# Mutating a nanobody against an Hpt domain protein

The target, an Hpt domain-containing protein from Hyphomicrobiales: MSALRKRIDWMPSPPLAPHNPAYPDGPLDGEHLSRMTLGQRDLEHEVLGLFLNQMDRVMDLLSGLGADSAVLAHTLKGAALSIGAFGVAEAARGFEAAVRQGGATVKASALTALRESVGAARAAIEARLRQP

The starting nanobody: EVQLVESGGGLVQPGGSLRLSCAASGFFFGLYAVSWVRQAPGKGLEWIGTITQGGRTNYNPSLKSLVTISRDNSKNTLYLQMNSLRAEDTATYYCAAGSAFALGSGFGFMEYWGQGTTVTVSS

The site is mostly helical. The binder's CDR1 lies against target Q54, D68, L72 and T75, and CDR2 reaches target L43 and E46. CDR3 covers a hydrophobic patch that includes target M36, V47, L50, F51, A79 and I83. Both chains are numbered sequentially, without an antibody numbering scheme.

Every structure and binding verdict here comes from computation rather than experiment. Each mutant is made from and compared with the reference, the best design so far.

## CDR3 and its CDR1 neighbours

How do Y32->E, A100->N and L103->N look for binding?

Prediction: Poor; binding deteriorates sharply. In the reference, Y32 hydrogen-bonds to target T75, A100 grazes target G78, A79 and S82, and L103 rests on target M36 and V47. The mutant cannot be placed reliably, but polar replacements plausibly suit these largely nonpolar partners badly.

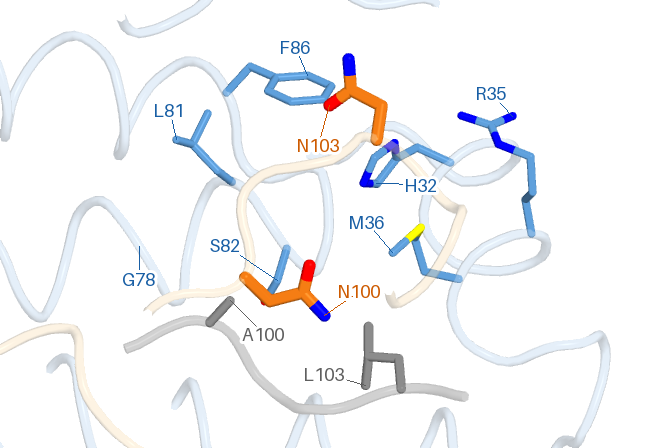
L103->N and A100->N, overlaid on the reference pose near target M36, G78 and S82, with old side chains gray, new ones orange and target residues blue. The close-ups each come from a single predicted structure, whose polar contacts are dashed; the text counts only contacts that most of the models share.

Would you expect F101->Y with Y112->F to loosen this binder's hold?

Prediction: Yes, it loosens. Y101 stays in the hydrophobic patch and hydrogen-bonds to target Q54 and the target F51 backbone, but loses its backbone bond to target S82. Position 112 loses a light touch on target H74. Burying a hydroxyl may cost more than the new bonds repay.

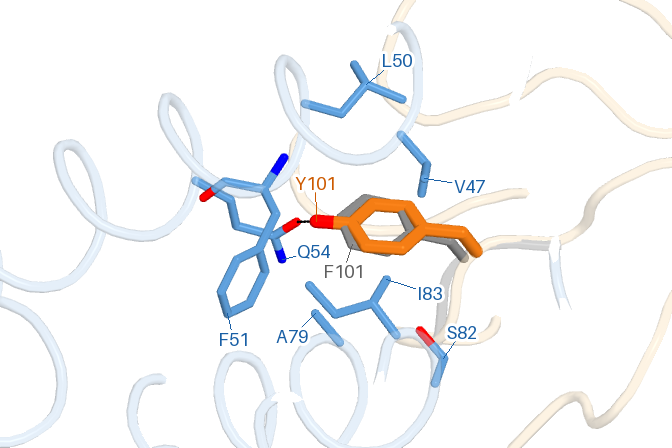
F101->Y among target F51, Q54 and S82.

Give me a call on L31->F with G104->H: keep, cut, or indifferent?

Prediction: Keep; binding improves greatly. F31 gives up a backbone hydrogen bond to target Q54, yet still lies against Q54 and T75 and extends to target R57 and V58. Where glycine only skims target L38, H104 settles against both L38 and L43. Either larger side chain may help by covering more surface, and both enter the reference.

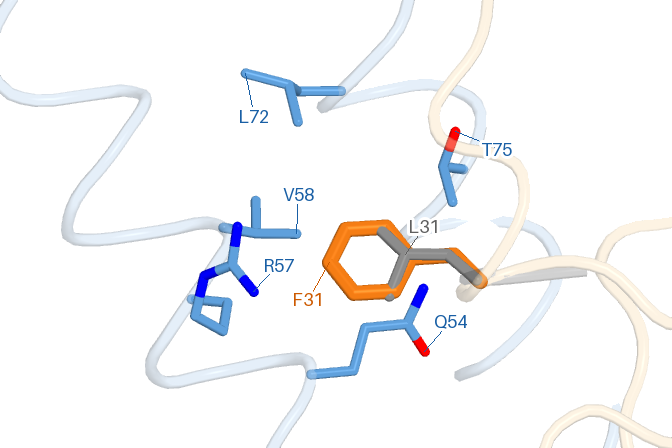
L31->F beside target Q54, R57, V58 and T75.

## The margins of the loops

Are G106->P and F109->E likely to make the binder stickier?

Prediction: No, likely far less sticky. Neither CDR3 position has a steady partner in the reference; afterwards, P106 brushes target M11 and E109 brushes target M36. Such faint contacts do not explain the loss, though a charge near methionine may be unfavorable.

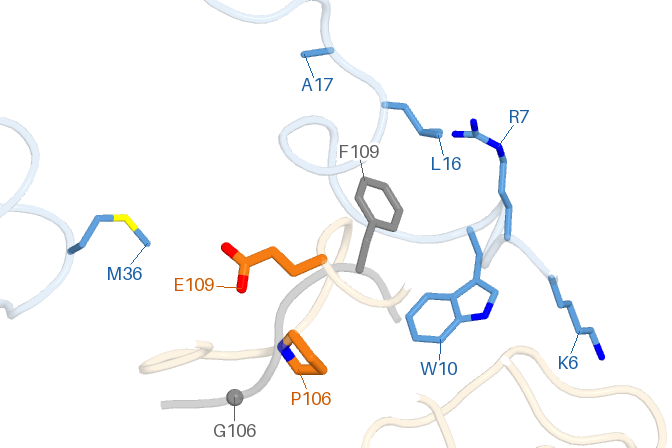
F109->E and G106->P with target R7, W10 and M36.

In which direction do G26->W and Q53->V shift affinity?

Prediction: Downward; affinity likely drops steeply. G26 in CDR1 only just reaches target V71, and Q53 in CDR2 has no lasting contact. With no trustworthy pose for the mutant, the cause remains open.

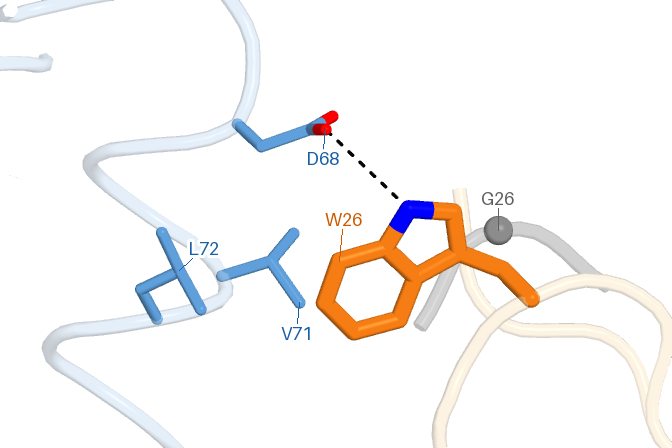
G26->W near target D68, V71 and L72.

Do G54->S and G106->P leave affinity intact?

Prediction: No, affinity drops heavily. G54 in CDR2 sits at the edge of target E46 and L50, while G106 has no regular partner. No dependable complex emerges. Glycine permits backbone shapes that other residues resist, so either loop might be distorted.

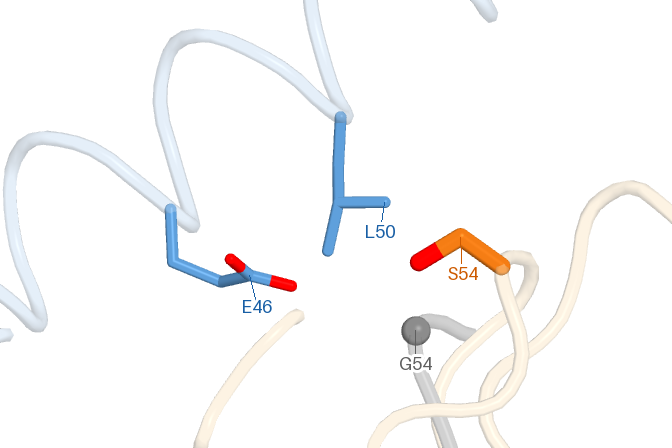
G54->S next to target E46 and L50.

## The hydrophobic patch and its surroundings

How do F101->L, F107->I and F109->D look for binding?

Prediction: Poor; binding deteriorates severely. The reference's F101 nestles among target V47, L50, F51, A79 and I83, F107 leans on target I8, and F109 has no steady contact. The mutant's placement is uncertain. Leucine may underfill the patch, but three aromatic rings disappear together.

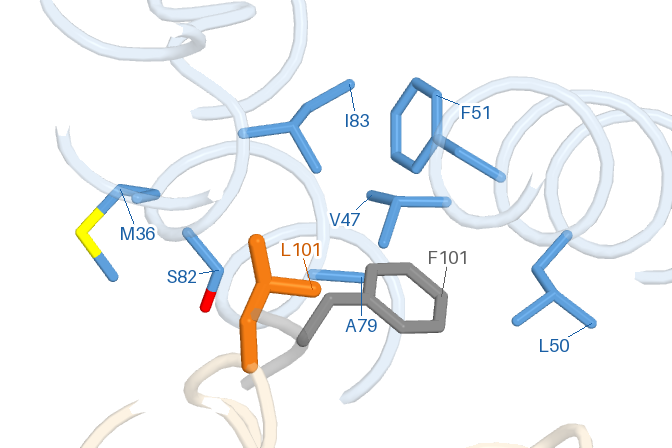
F101->L among target V47, F51 and I83.

Would you expect F101->Y, H104->N and F107->I to loosen the hold?

Prediction: Yes, it loosens. Y101 retains its packing and the bond to target S82, adding hydrogen bonds to target Q54 and the target L50 backbone. I107 reaches target M11 as well as I8, and binder W47 meets target W10. However, N104 lets go of target L38 and L43. That loss, or the cost of burying a hydroxyl, may outweigh the gains.

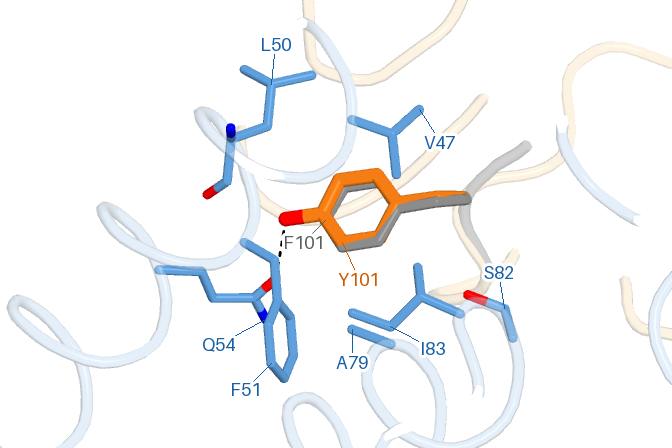
F101->Y with target L50, Q54 and S82.

Give me a call on F31->I, S105->R and F109->E: keep, cut, or indifferent?

Prediction: Cut; binding worsens greatly. F31 spans target Q54, R57, V58 and T75, whereas S105 and F109 lack stable partners. The mutant finds no convincing pose. Both the lost ring at 31 and the new CDR3 charges are possible causes.

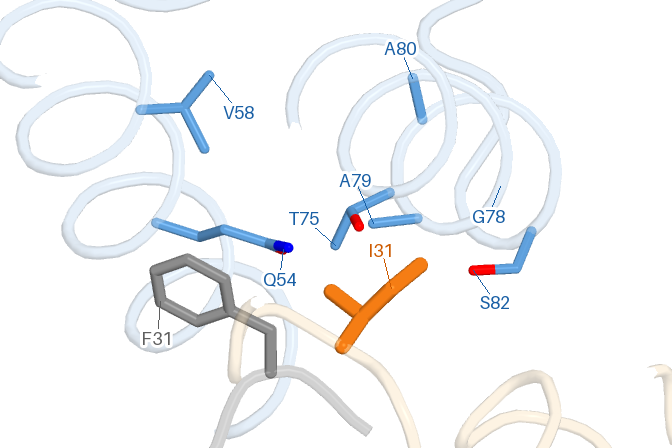
F31->I, overlaid on the reference pose, with target Q54, V58 and T75.

Are R56->S, F101->Y and G108->I likely to make the binder stickier?

Prediction: No, likely much less sticky. Serine cannot reproduce R56's salt bridge to target E46, tyrosine adds a hydroxyl to the ring serving the hydrophobic patch, and isoleucine adds bulk where G108 grazes target W10. Without a reliable structure, these remain suspicions.

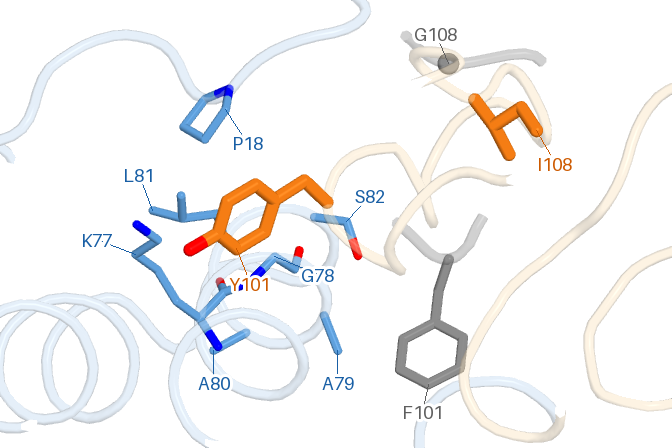
F101->Y and G108->I, overlaid on the reference pose, with target P18, A79 and S82.

## The CDR1 side

In which direction do F31->L and F107->W shift affinity?

Prediction: Downward; affinity likely drops. L31 recovers its backbone hydrogen bond to target Q54, but its packing shrinks to target T75 alone. W107 loses the contact with target I8. This fits a preference for phenylalanine at 31, although either mutation could be responsible.

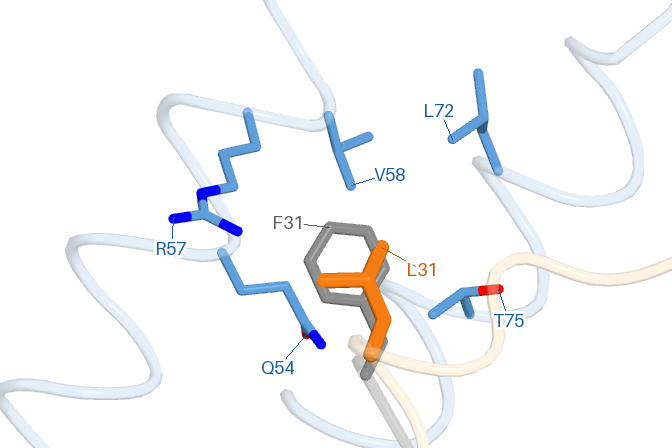
F31->L beside target Q54, R57 and T75.

Do F28->Y, G30->E and A102->L leave affinity as it is?

Prediction: No, affinity actually increases. Y28 keeps the ring against target L61, D68 and L72 and adds a hydrogen bond to D68. E30 forms a salt bridge with target R57 where glycine has no partner. Position 102 makes no steady contact before or after. The new polar pairs are a plausible explanation, and all three mutations join the reference.

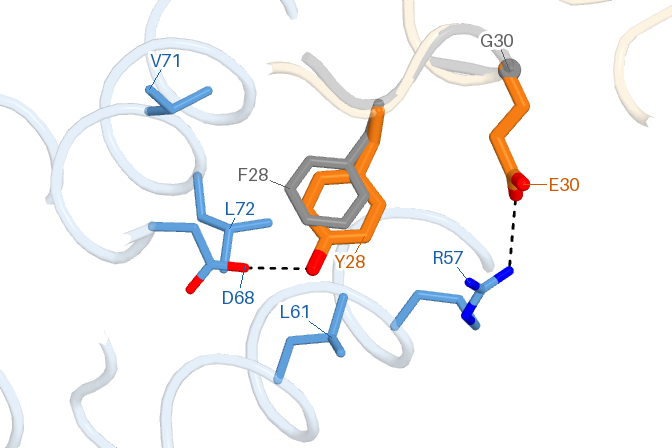
F28->Y and G30->E with target R57, L61, D68 and L72.

How do Y32->F and S105->G look for binding?

Prediction: Poor; binding deteriorates. F32 still rests on target T75 but no longer hydrogen-bonds to it. Position 105 loses a glancing contact with target M11, and binder framework Y94 leaves target L4. The missing hydroxyl at 32 is a reasonable suspect.

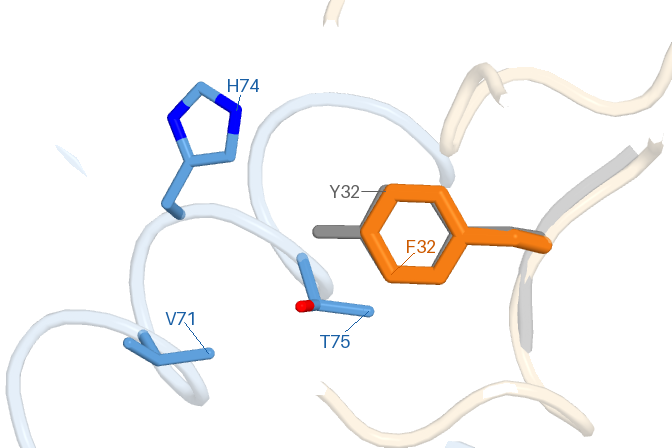
Y32->F near target V71, H74 and T75.

## CDR3 and the flanking loops

Would you expect G54->Y with F101->E to loosen the hold?

Prediction: Yes, it loosens drastically. A bulky ring replaces the glycine bordering target E46 and L50, and a charge replaces the ring in the hydrophobic patch. The binding geometry is unresolved, but crowding and charge burial could each be costly.

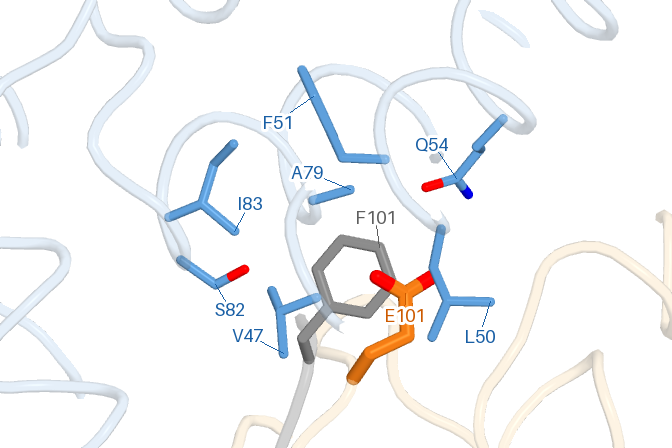
F101->E among target V47, L50, F51 and I83.

Give me a call on G98->N with G106->P: keep, cut, or indifferent?

Prediction: Indifferent; binding is about flat, and the reference stays. Position 98 has no steady partner either way. P106 loses a faint touch on target M11, and binder Y94 comes off target L4. Since proline is tolerated here, suspicion for the earlier losses shifts toward its companions, F109->E and G54->S, though the reference has since changed.

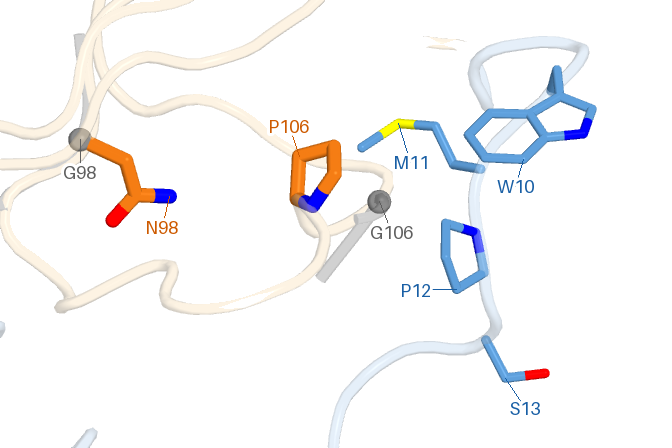
G106->P and G98->N with target W10, M11 and P12.

Are Y28->R, S99->Y and F101->S likely to make the binder stickier?

Prediction: No, likely far less sticky. The mutations remove the ring bonded to target D68, enlarge a small residue lying against target T75 and G78, and leave only serine for the hydrophobic patch. No credible pose is available to separate these effects.

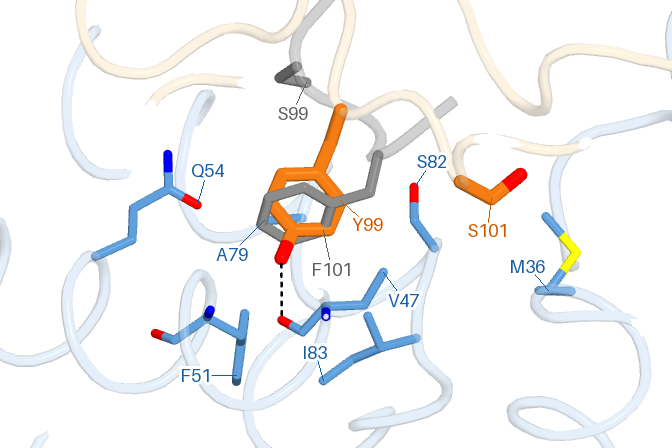
F101->S and S99->Y with target F51, A79 and I83.

In which direction do E30->D and G106->Q shift affinity?

Prediction: Neither direction; affinity is likely about unchanged, so neither mutation is kept. D30 preserves the salt bridge to target R57, suggesting that charge matters more than length here. Q106 brushes target P14 in addition to M11, and binder Y94 again loses target L4 without evident cost.

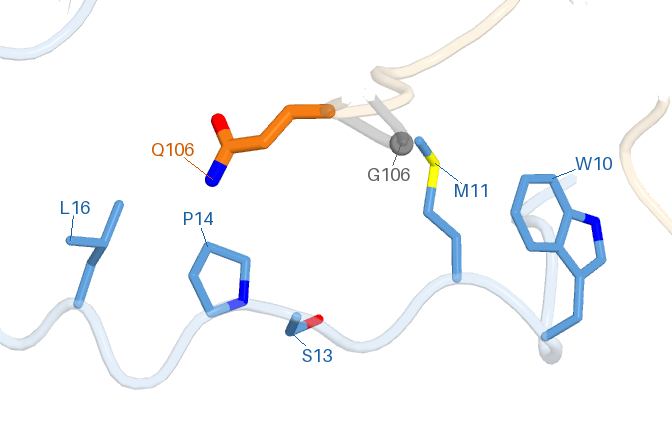
G106->Q near target M11 and P14.

## The whole interface

The best design carries F28->Y, G30->E, L31->F, A102->L and G104->H. Its interface is confidently modelled, and its predicted binding is far better than the starting nanobody's.

Its sequence: EVQLVESGGGLVQPGGSLRLSCAASGFYFEFYAVSWVRQAPGKGLEWIGTITQGGRTNYNPSLKSLVTISRDNSKNTLYLQMNSLRAEDTATYYCAAGSAFLLHSGFGFMEYWGQGTTVTVSS

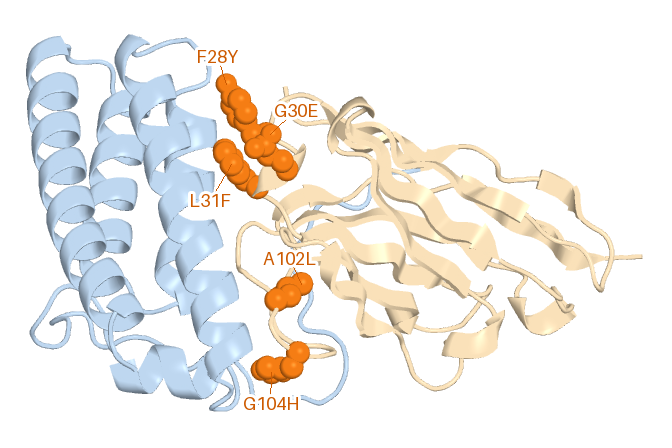
The final complex, with the target pale blue, the binder pale orange and side chains that differ from the start as orange spheres.

Because every mutant combines mutations, preferences at single positions are inferences. In CDR3, the predictions favor phenylalanine at 101 in the hydrophobic patch, leucine at 103 against target M36 and V47, histidine at 104 against target L38, and a small residue at 99.

In CDR1, they favor tyrosines at 28 and 32 to hydrogen-bond with target D68 and T75, phenylalanine at 31 for broad packing, and either acidic residue at 30 opposite target R57. In CDR2, they favor keeping G54, along with R56 opposite target E46.

The predictions argue against replacing F101, even with tyrosine, and against an acid at 109 or a substitute for F107: every mutant containing such a change fares worse. Position 106 appears more forgiving. Extra hydrogen bonds alone do not ensure better predicted binding; they look most useful where they meet a polar target side chain and leave the hydrophobic patch undisturbed.